# Editing a minibinder against a DUF937 protein

The target was a DUF937 domain-containing protein from Prolixibacteraceae.

Target sequence: MIDEFLNTIKGELGEKLLSQLNVPSDKLEGLTSTAATTVKEGIAEKLQSGKINDILGLLGQGGASSAFAGSLTNNMIGNFVSKLGLSKEMSGSIATVAVPFIIGKLKDFADRKGKNNAEGLTDLLGDVVKGSLKDKLLGGLGKKLGF

Starting binder: DNYLSDKEFFLLILAYYLVRKLKKNGIDVSKKAQKLRKNSKSREEFLNALIDYSIEVLEEIEKEKKQ

Backbone model:
């Protein structure tokens, strides 16, 4: 799910890096893969620490302006330098484009999945007065994950 | 590597929506989430516990609104 999602958006990020920063096409896979991995690992770290409000700020109102987005930018610069051998200047230019782009796509994905669940959740919240919301949500989740 | 599985990502999206809905109702679960994370053996267990708690609070809110 998340890896397939990130692979889908890497093409669009690559086009953006090529057109805006004239990044050579033979470097795009390394750059887009490193950028996607940086964001995925940053989210996983926040989940590991239980900092749900930091994740909420990234995917919600704060977005690319959040403190978490700033830390992702710094980490991405470091990964470009250490893993790909780029200069700090080039890494900074690429990360400044890549982080808002990836966060925006991730927010759109999360909002779309949550909008679909919110439509069902709105119906289920009406049913909560009459039954258990937890059983309906976890029952559907269990069928998809637990076969 | 700090890997994020498909199962964890799906649970995170669900938890994100529940926590966001609580925040829109004036309830910030961040301190409770930290306690649940500390008491959980895994990220999956943490997400399930946070989802359970968030649903319980949402059910109480909806019950009070209809009274």
């Amino acid at each position: 799910m998340i890896d397939e999602f990130l692979n889908t958006i890497k093409g669009e990020l690559g086009e953006k890096l090529l057109s805006q920063l004239n990044v050579p096409s033979d470097k795009l896979e390394g750059l887009t893969s490193t950028a996607a991995t940086t964001v995925k690992e940053g989210i996983a770290e926040k989940l590991q620490s239980g900092k749900i409000n930091d994740i909420l700020g990234l995917l919600g109102q704060g977005g690319a302006s959040s403190a978490f987005a700033g830390s992702l930018t710094n980490n991405m610069i470091g990964n470009f330098v250490s893993k790909l051998g780029l200069s700090k200047e080039m890494s900074g230019s690429i990360a400044t484009v890549a982080v808002p782009f990836i966060i925006g796509k991730l927010k759109d994905f999360a909002d779309r999945k949550g909008k679909n669940n919110a439509e069902g959740l709105t119906d289920l919240l009406g049913d909560v007065v009459k039954g258990s919301l937890k059983d309906k949500l976890l029952g559907g989740l269990g069928k998809k994950l637990g076969f | 590597d700090n890997y994020l599985s498909d199962k964890e990502f799906f649970l995170l999206i669900l938890a994100y929506y529940l926590v966001r809905k609580l925040k829109k109702n004036g309830i910030d679960v961040s301190k409770k989430a930290q306690k649940l994370r500390k008491n959980s053996k895994s990220r999956e267990e943490f997400l399930n516990a946070l989802i359970d708690y968030s649903i319980e609070v949402l059910e109480e809110i909806e019950k009070e609104k209809k009274q």

Nothing was measured in a lab: every structure and outcome here is a computed prediction.

Round 1. With the binder edits Y17F and D28A, the modelled interface deteriorated sharply. Binder Y17 had hydrogen-bonded to the backbone of target D111, and binder D28 to target N53. Neither new side chain could form such a bond, but the variant had no reliable pose, so the cause remained uncertain. The starting design was retained.

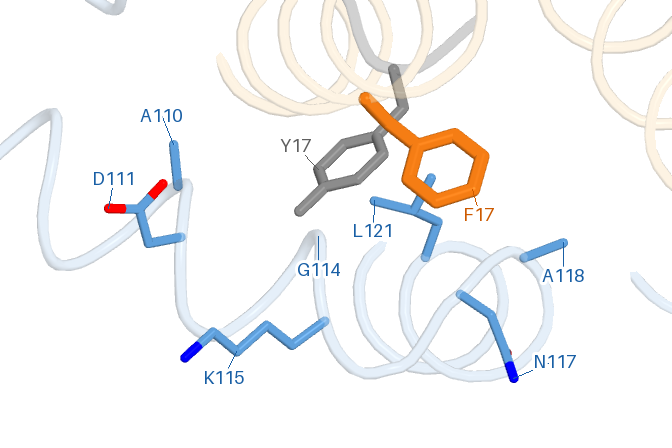
Y17F near target A110, D111 and G114, with the old side chain in gray, the new one in orange and target residues in blue. Here and below, any dashes link polar atoms that lie close in one sampled model; the description keeps to bonds found in a majority of the models.

Round 2. D1N and L12K were predicted to destabilize the complex greatly and were dropped. D1N removed a negative charge near target E41, normally a welcome change, but L12K put a charge where leucine had rested against target I55. No dependable pose emerged, possibly because lysine is costly to bury among hydrophobic side chains.

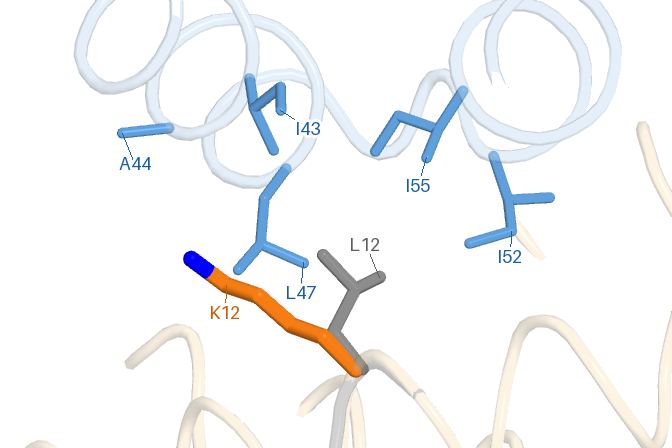
L12K laid onto the earlier pose, near target I43, L47 and I55.

Round 3. Y17R and R37D made the modelled interface deteriorate and were discarded. The pose shifted, and binder R17 lay near the like charge of target R112. Binder D37 still touched target G50 but lacked arginine's hydrogen bond to the backbone of target Q48. Either the repulsion or the missing bond could have contributed.

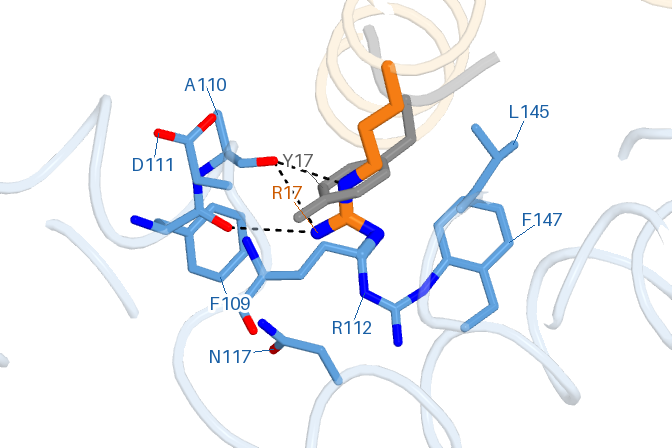
Y17R with target A110, R112 and F147.

Round 4. N2K and F10K improved the modelled interface, giving the best design so far. As the pose shifted, binder loop position 2 moved from target A44 to the acidic E41. In the first helix, binder K10 kept phenylalanine's contact with target M1 and exchanged target L141 for L124 and V128. Lysine's long stem can lie against such nonpolar groups while its charge stays exposed. Binder K7 and L11 also reached target V128, so the benefit may have come from the new seating as a whole.

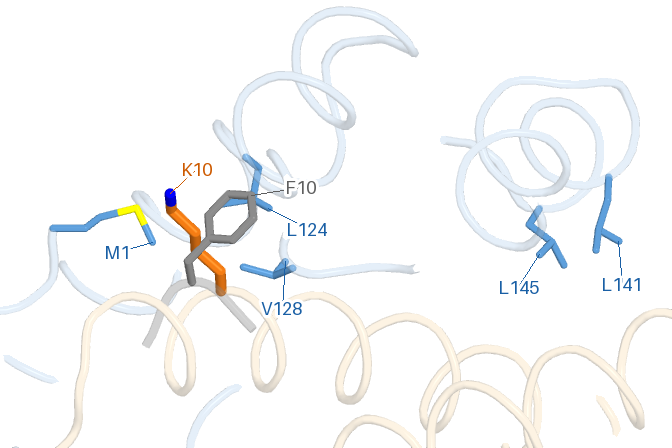
F10K with target M1, L124, V128 and L141.

Round 5. L12M, S30N and E59A were predicted to stabilize the complex, and all were carried forward. Binder M12 kept the contact with target I55 and added target L47, suggesting that flexible methionine suited this hydrophobic patch. Binder N30 touched target N53, as serine had. Binder A59 stayed against target L141 but gave up a salt bridge to target K136. No edit's share could be separated out.

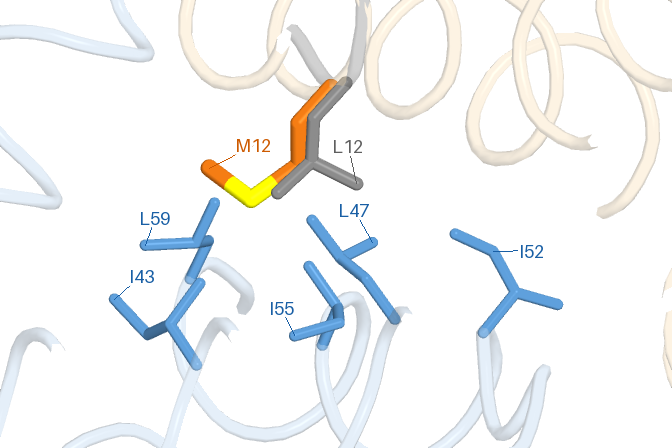
L12M with target I43, L47 and I55.

Round 6. After K10L, Y16Q and R37K, the modelled interface deteriorated severely, leaving no trustworthy pose, and the edits were rejected. In the best design so far, binder K10 formed a salt bridge with target D127, binder Y16 lay against target L56 and L59, and binder R37 bonded to the backbone of target Q48. Losing the charge, the aromatic ring or arginine's branched tip might each have mattered.

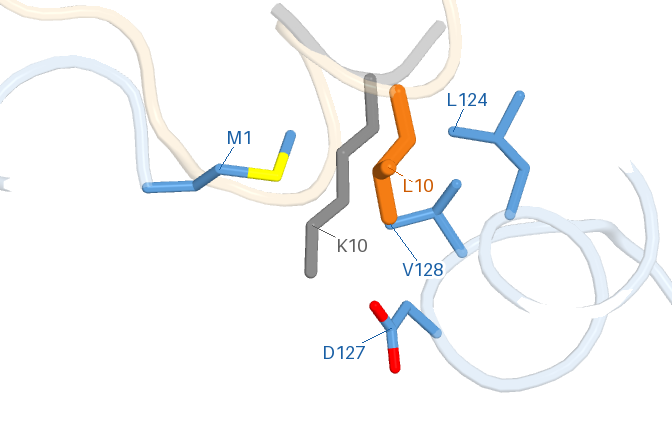
K10L laid onto the earlier pose, near target M1, L124, D127 and V128.

Round 7. K7E, K23E and F46Y were predicted to destabilize the complex and were set aside. Binder Y46 gained a hydrogen bond to the backbone of target G50, and binder E23 settled against target L56. However, binder positions 7 and 10 both lost contact with target V128, which may have outweighed those gains.

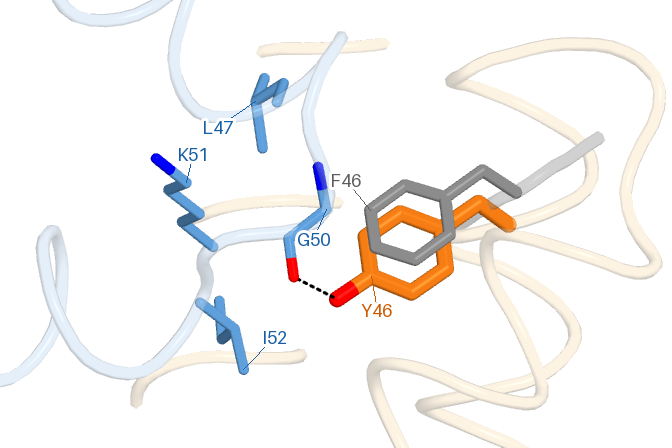
F46Y with target L47, G50 and I52.

Round 8. L14I, K21F and F46H caused a large deterioration of the modelled interface and were not kept. Binder F21 touched target K144 but could not replace lysine's hydrogen bond to the backbone of target L145. Binder I14 met target L124 and L125, while binder H46 remained on target G50. The pose also shifted, making it hard to blame one edit.

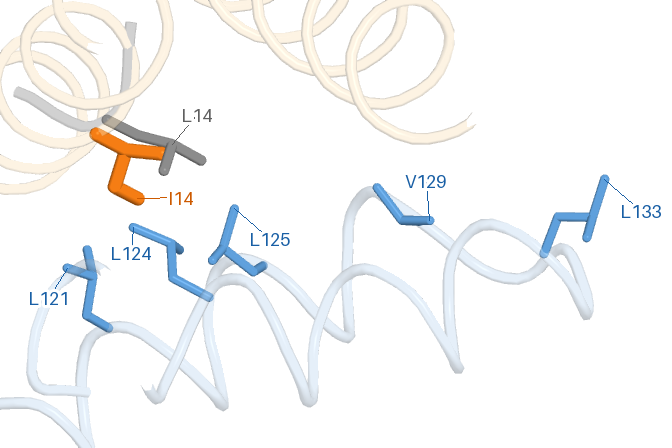
L14I with target L121, L124 and L125.

Round 9. F9I, N30E and F46Y were predicted to destabilize the complex strongly and were abandoned. Binder F9 had nestled among target M1, I2, L106 and F109, a hydrophobic cluster that the smaller, branched isoleucine might fill poorly. This remained an inference, since the variant could not be placed with confidence.

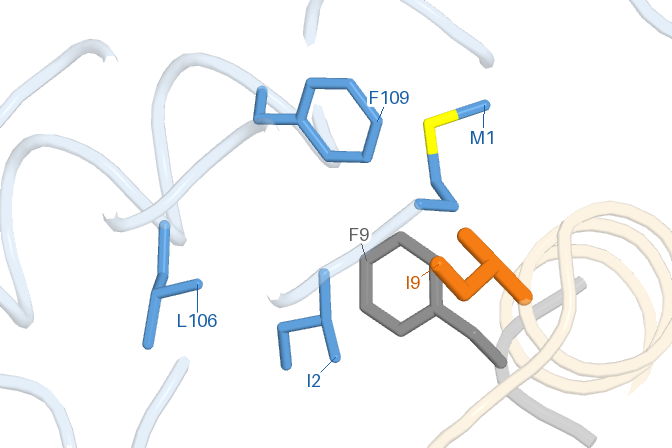
F9I with target M1, I2, L106 and F109.

Round 10. L14S and K21R left the modelled interface essentially unchanged, so the best design so far stood. Binder R21 preserved lysine's charge and its hydrogen bond to the backbone of target L145. Binder L14 had only grazed the target, and serine made contact with target L125, so little seemed to be lost.

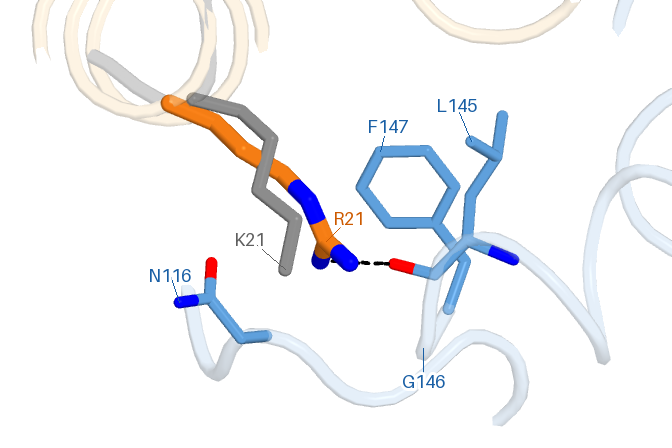
K21R with target L145, G146 and F147.

Round 11. With Y17F, V19Y and R20I, the modelled interface deteriorated, and the edits were dropped. Binder F17 lost the hydrogen bond to the backbone of target A110, and the bulkier binder Y19 lay on target L56 instead of I52. Binder I20 made no lasting contact, whereas arginine had touched target L56 and paired with target D111. The contacts did not reveal which change mattered.

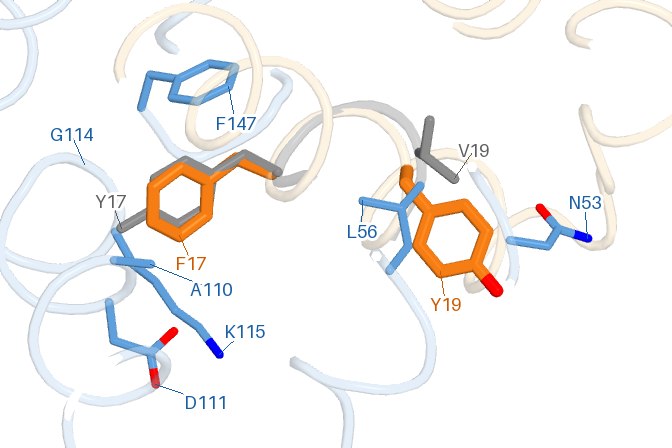
Y17F and V19Y with target L56, A110, G114 and F147.

Round 12. A33D, R37Q and A59G were predicted to destabilize the complex markedly and were discarded. Binder D33 gained a hydrogen bond to the backbone of target I52, and binder Q37 kept the one to target Q48, so those bonds did not explain the result. Binder G59 nearly lost touch with target L141. Glycine's tendency to loosen helices, or a charge beside the nonpolar target I52, may have played a part.

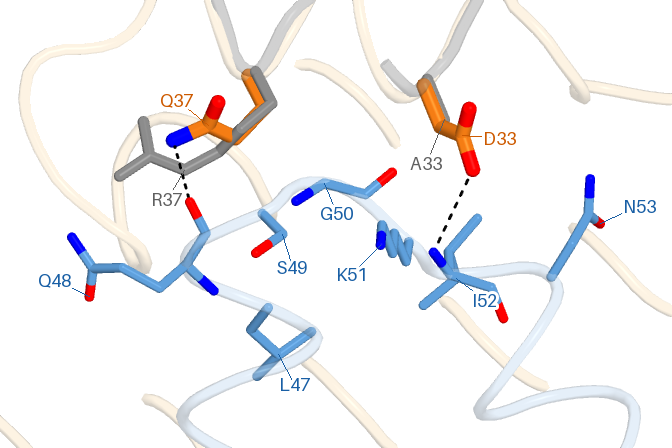
R37Q and A33D with target Q48, S49, G50 and I52.

Round 13. With L14S, Y17I and R20A, the modelled interface improved, and this became the best design so far. Binder I17 gave up tyrosine's hydrogen bond and lay against target K113, G114 and L121. Binder S14 touched target L125, and binder A20 lost the salt bridge to target D111. Nearby, binder I13, L18 and V19 gained contacts with target F109, L121 and L56, respectively. Closer hydrophobic packing along the first helix plausibly outweighed the lost polar bonds.

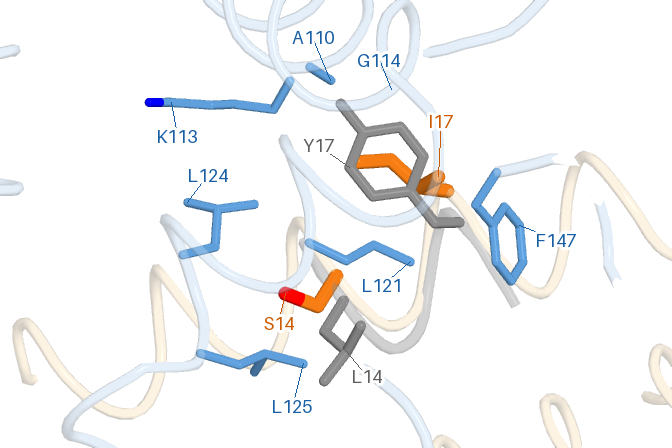
Y17I and L14S with target K113, G114, L121 and L125.

Round 14. F9W and I51W brought a steep deterioration in the modelled interface and were rejected. Binder W9 reached target I43 but lost target M1 and F109, while binder W51 added target L125 and L137 to its contact with target L133. Binder L18 and I55 lost contacts elsewhere, suggesting that one or both large rings disturbed the surrounding fit.

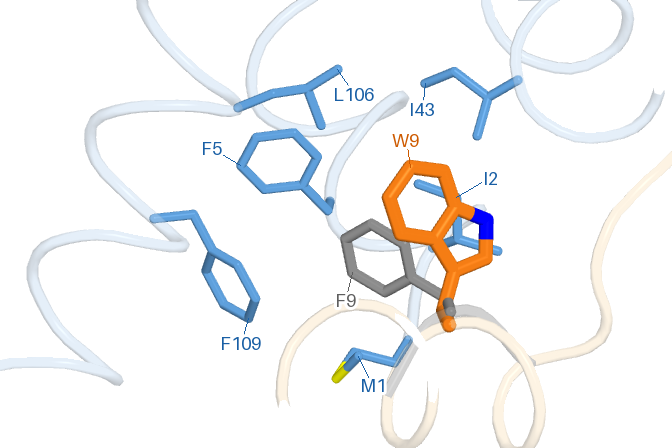
F9W with target M1, I2, I43, L106 and F109.

Round 15. D6E, K23R and R37F were predicted to destabilize the complex greatly and were not adopted. Binder D6 had hydrogen-bonded to the backbones of target M1 and I2, but the longer glutamate held only the first. Binder F37 could not bond to the backbone of target Q48, and binder R23 traded contact with target L56 for a hydrogen bond to target N53. The lost backbone bonds offered a plausible explanation.

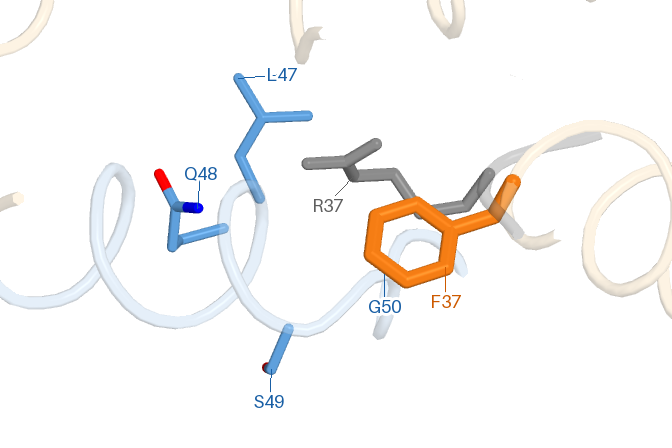
R37F with target Q48, S49 and G50.

Round 16. Following N30L and R37V, the modelled interface deteriorated drastically, and both edits were left behind. Binder N30 had touched target N53, and binder R37 had bonded to the backbone of target Q48. Nonpolar side chains may have suited these polar partners poorly, although no credible pose was available to check.

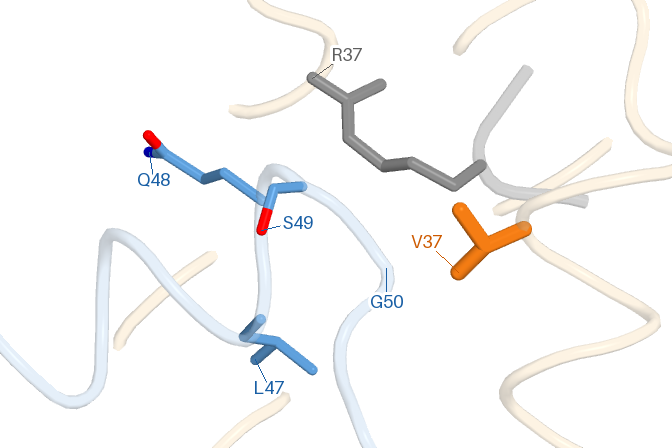
R37V with target L47, Q48, S49 and G50.

Round 17. S5K and R43H were predicted to destabilize the complex severely and were dropped. Binder position 5 only brushed target I2, before and after. Binder H43 retained arginine's contacts with target L47 and Q48, including the hydrogen bond. Although binder M12 lost target I55, the contacts did not account for so large an effect.

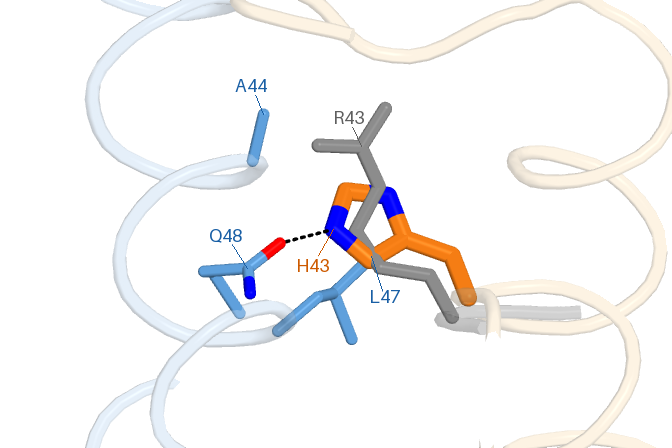
R43H with target A44, L47 and Q48.

The best design overall came from round 13 and carried N2K, F10K, L12M, L14S, Y17I, R20A, S30N and E59A. Its interface was confidently predicted and greatly improved over the starting model.

Final binder: DKYLSDKEFKLMISAYILVAKLKKNGIDVNKKAQKLRKNSKSREEFLNALIDYSIEVLAEIEKEKKQ

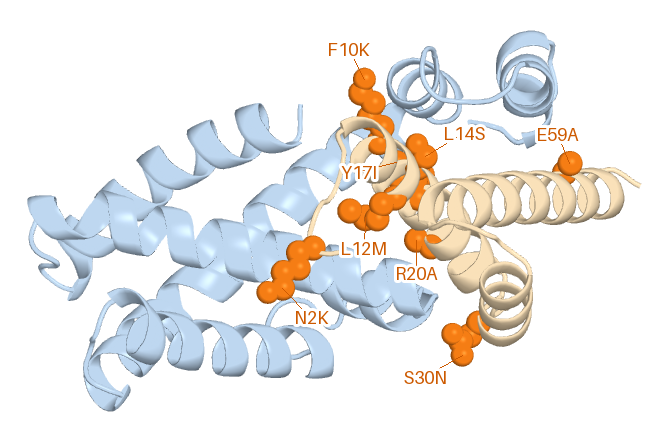
The final complex, with the target in pale blue, the binder in pale orange and side chains that differ from the start as orange spheres.

Against this target, the predictions favored a largely hydrophobic face on the binder's first helix. Binder F9 sat among target M1, I2, L106 and F109, binder M12 against target I43, L47 and I55, binder Y16 on target L56 and L59, and binder I17 and L18 on target L121. Polar side chains complemented this face: a short acid at binder position 6 for the backbone of target M1 and I2, lysine at 10 for target D127, and arginines at 37 and 43 for target Q48. Small residues were accommodated at binder positions 14 and 20.

The predictions disfavored variants that resized binder F9, put lysine at 12, or replaced binder D6, Y16, R37, R43 or F46, and an added hydrogen bond did not ensure improvement. Because edits always came in groups, these single-position preferences remain inferences.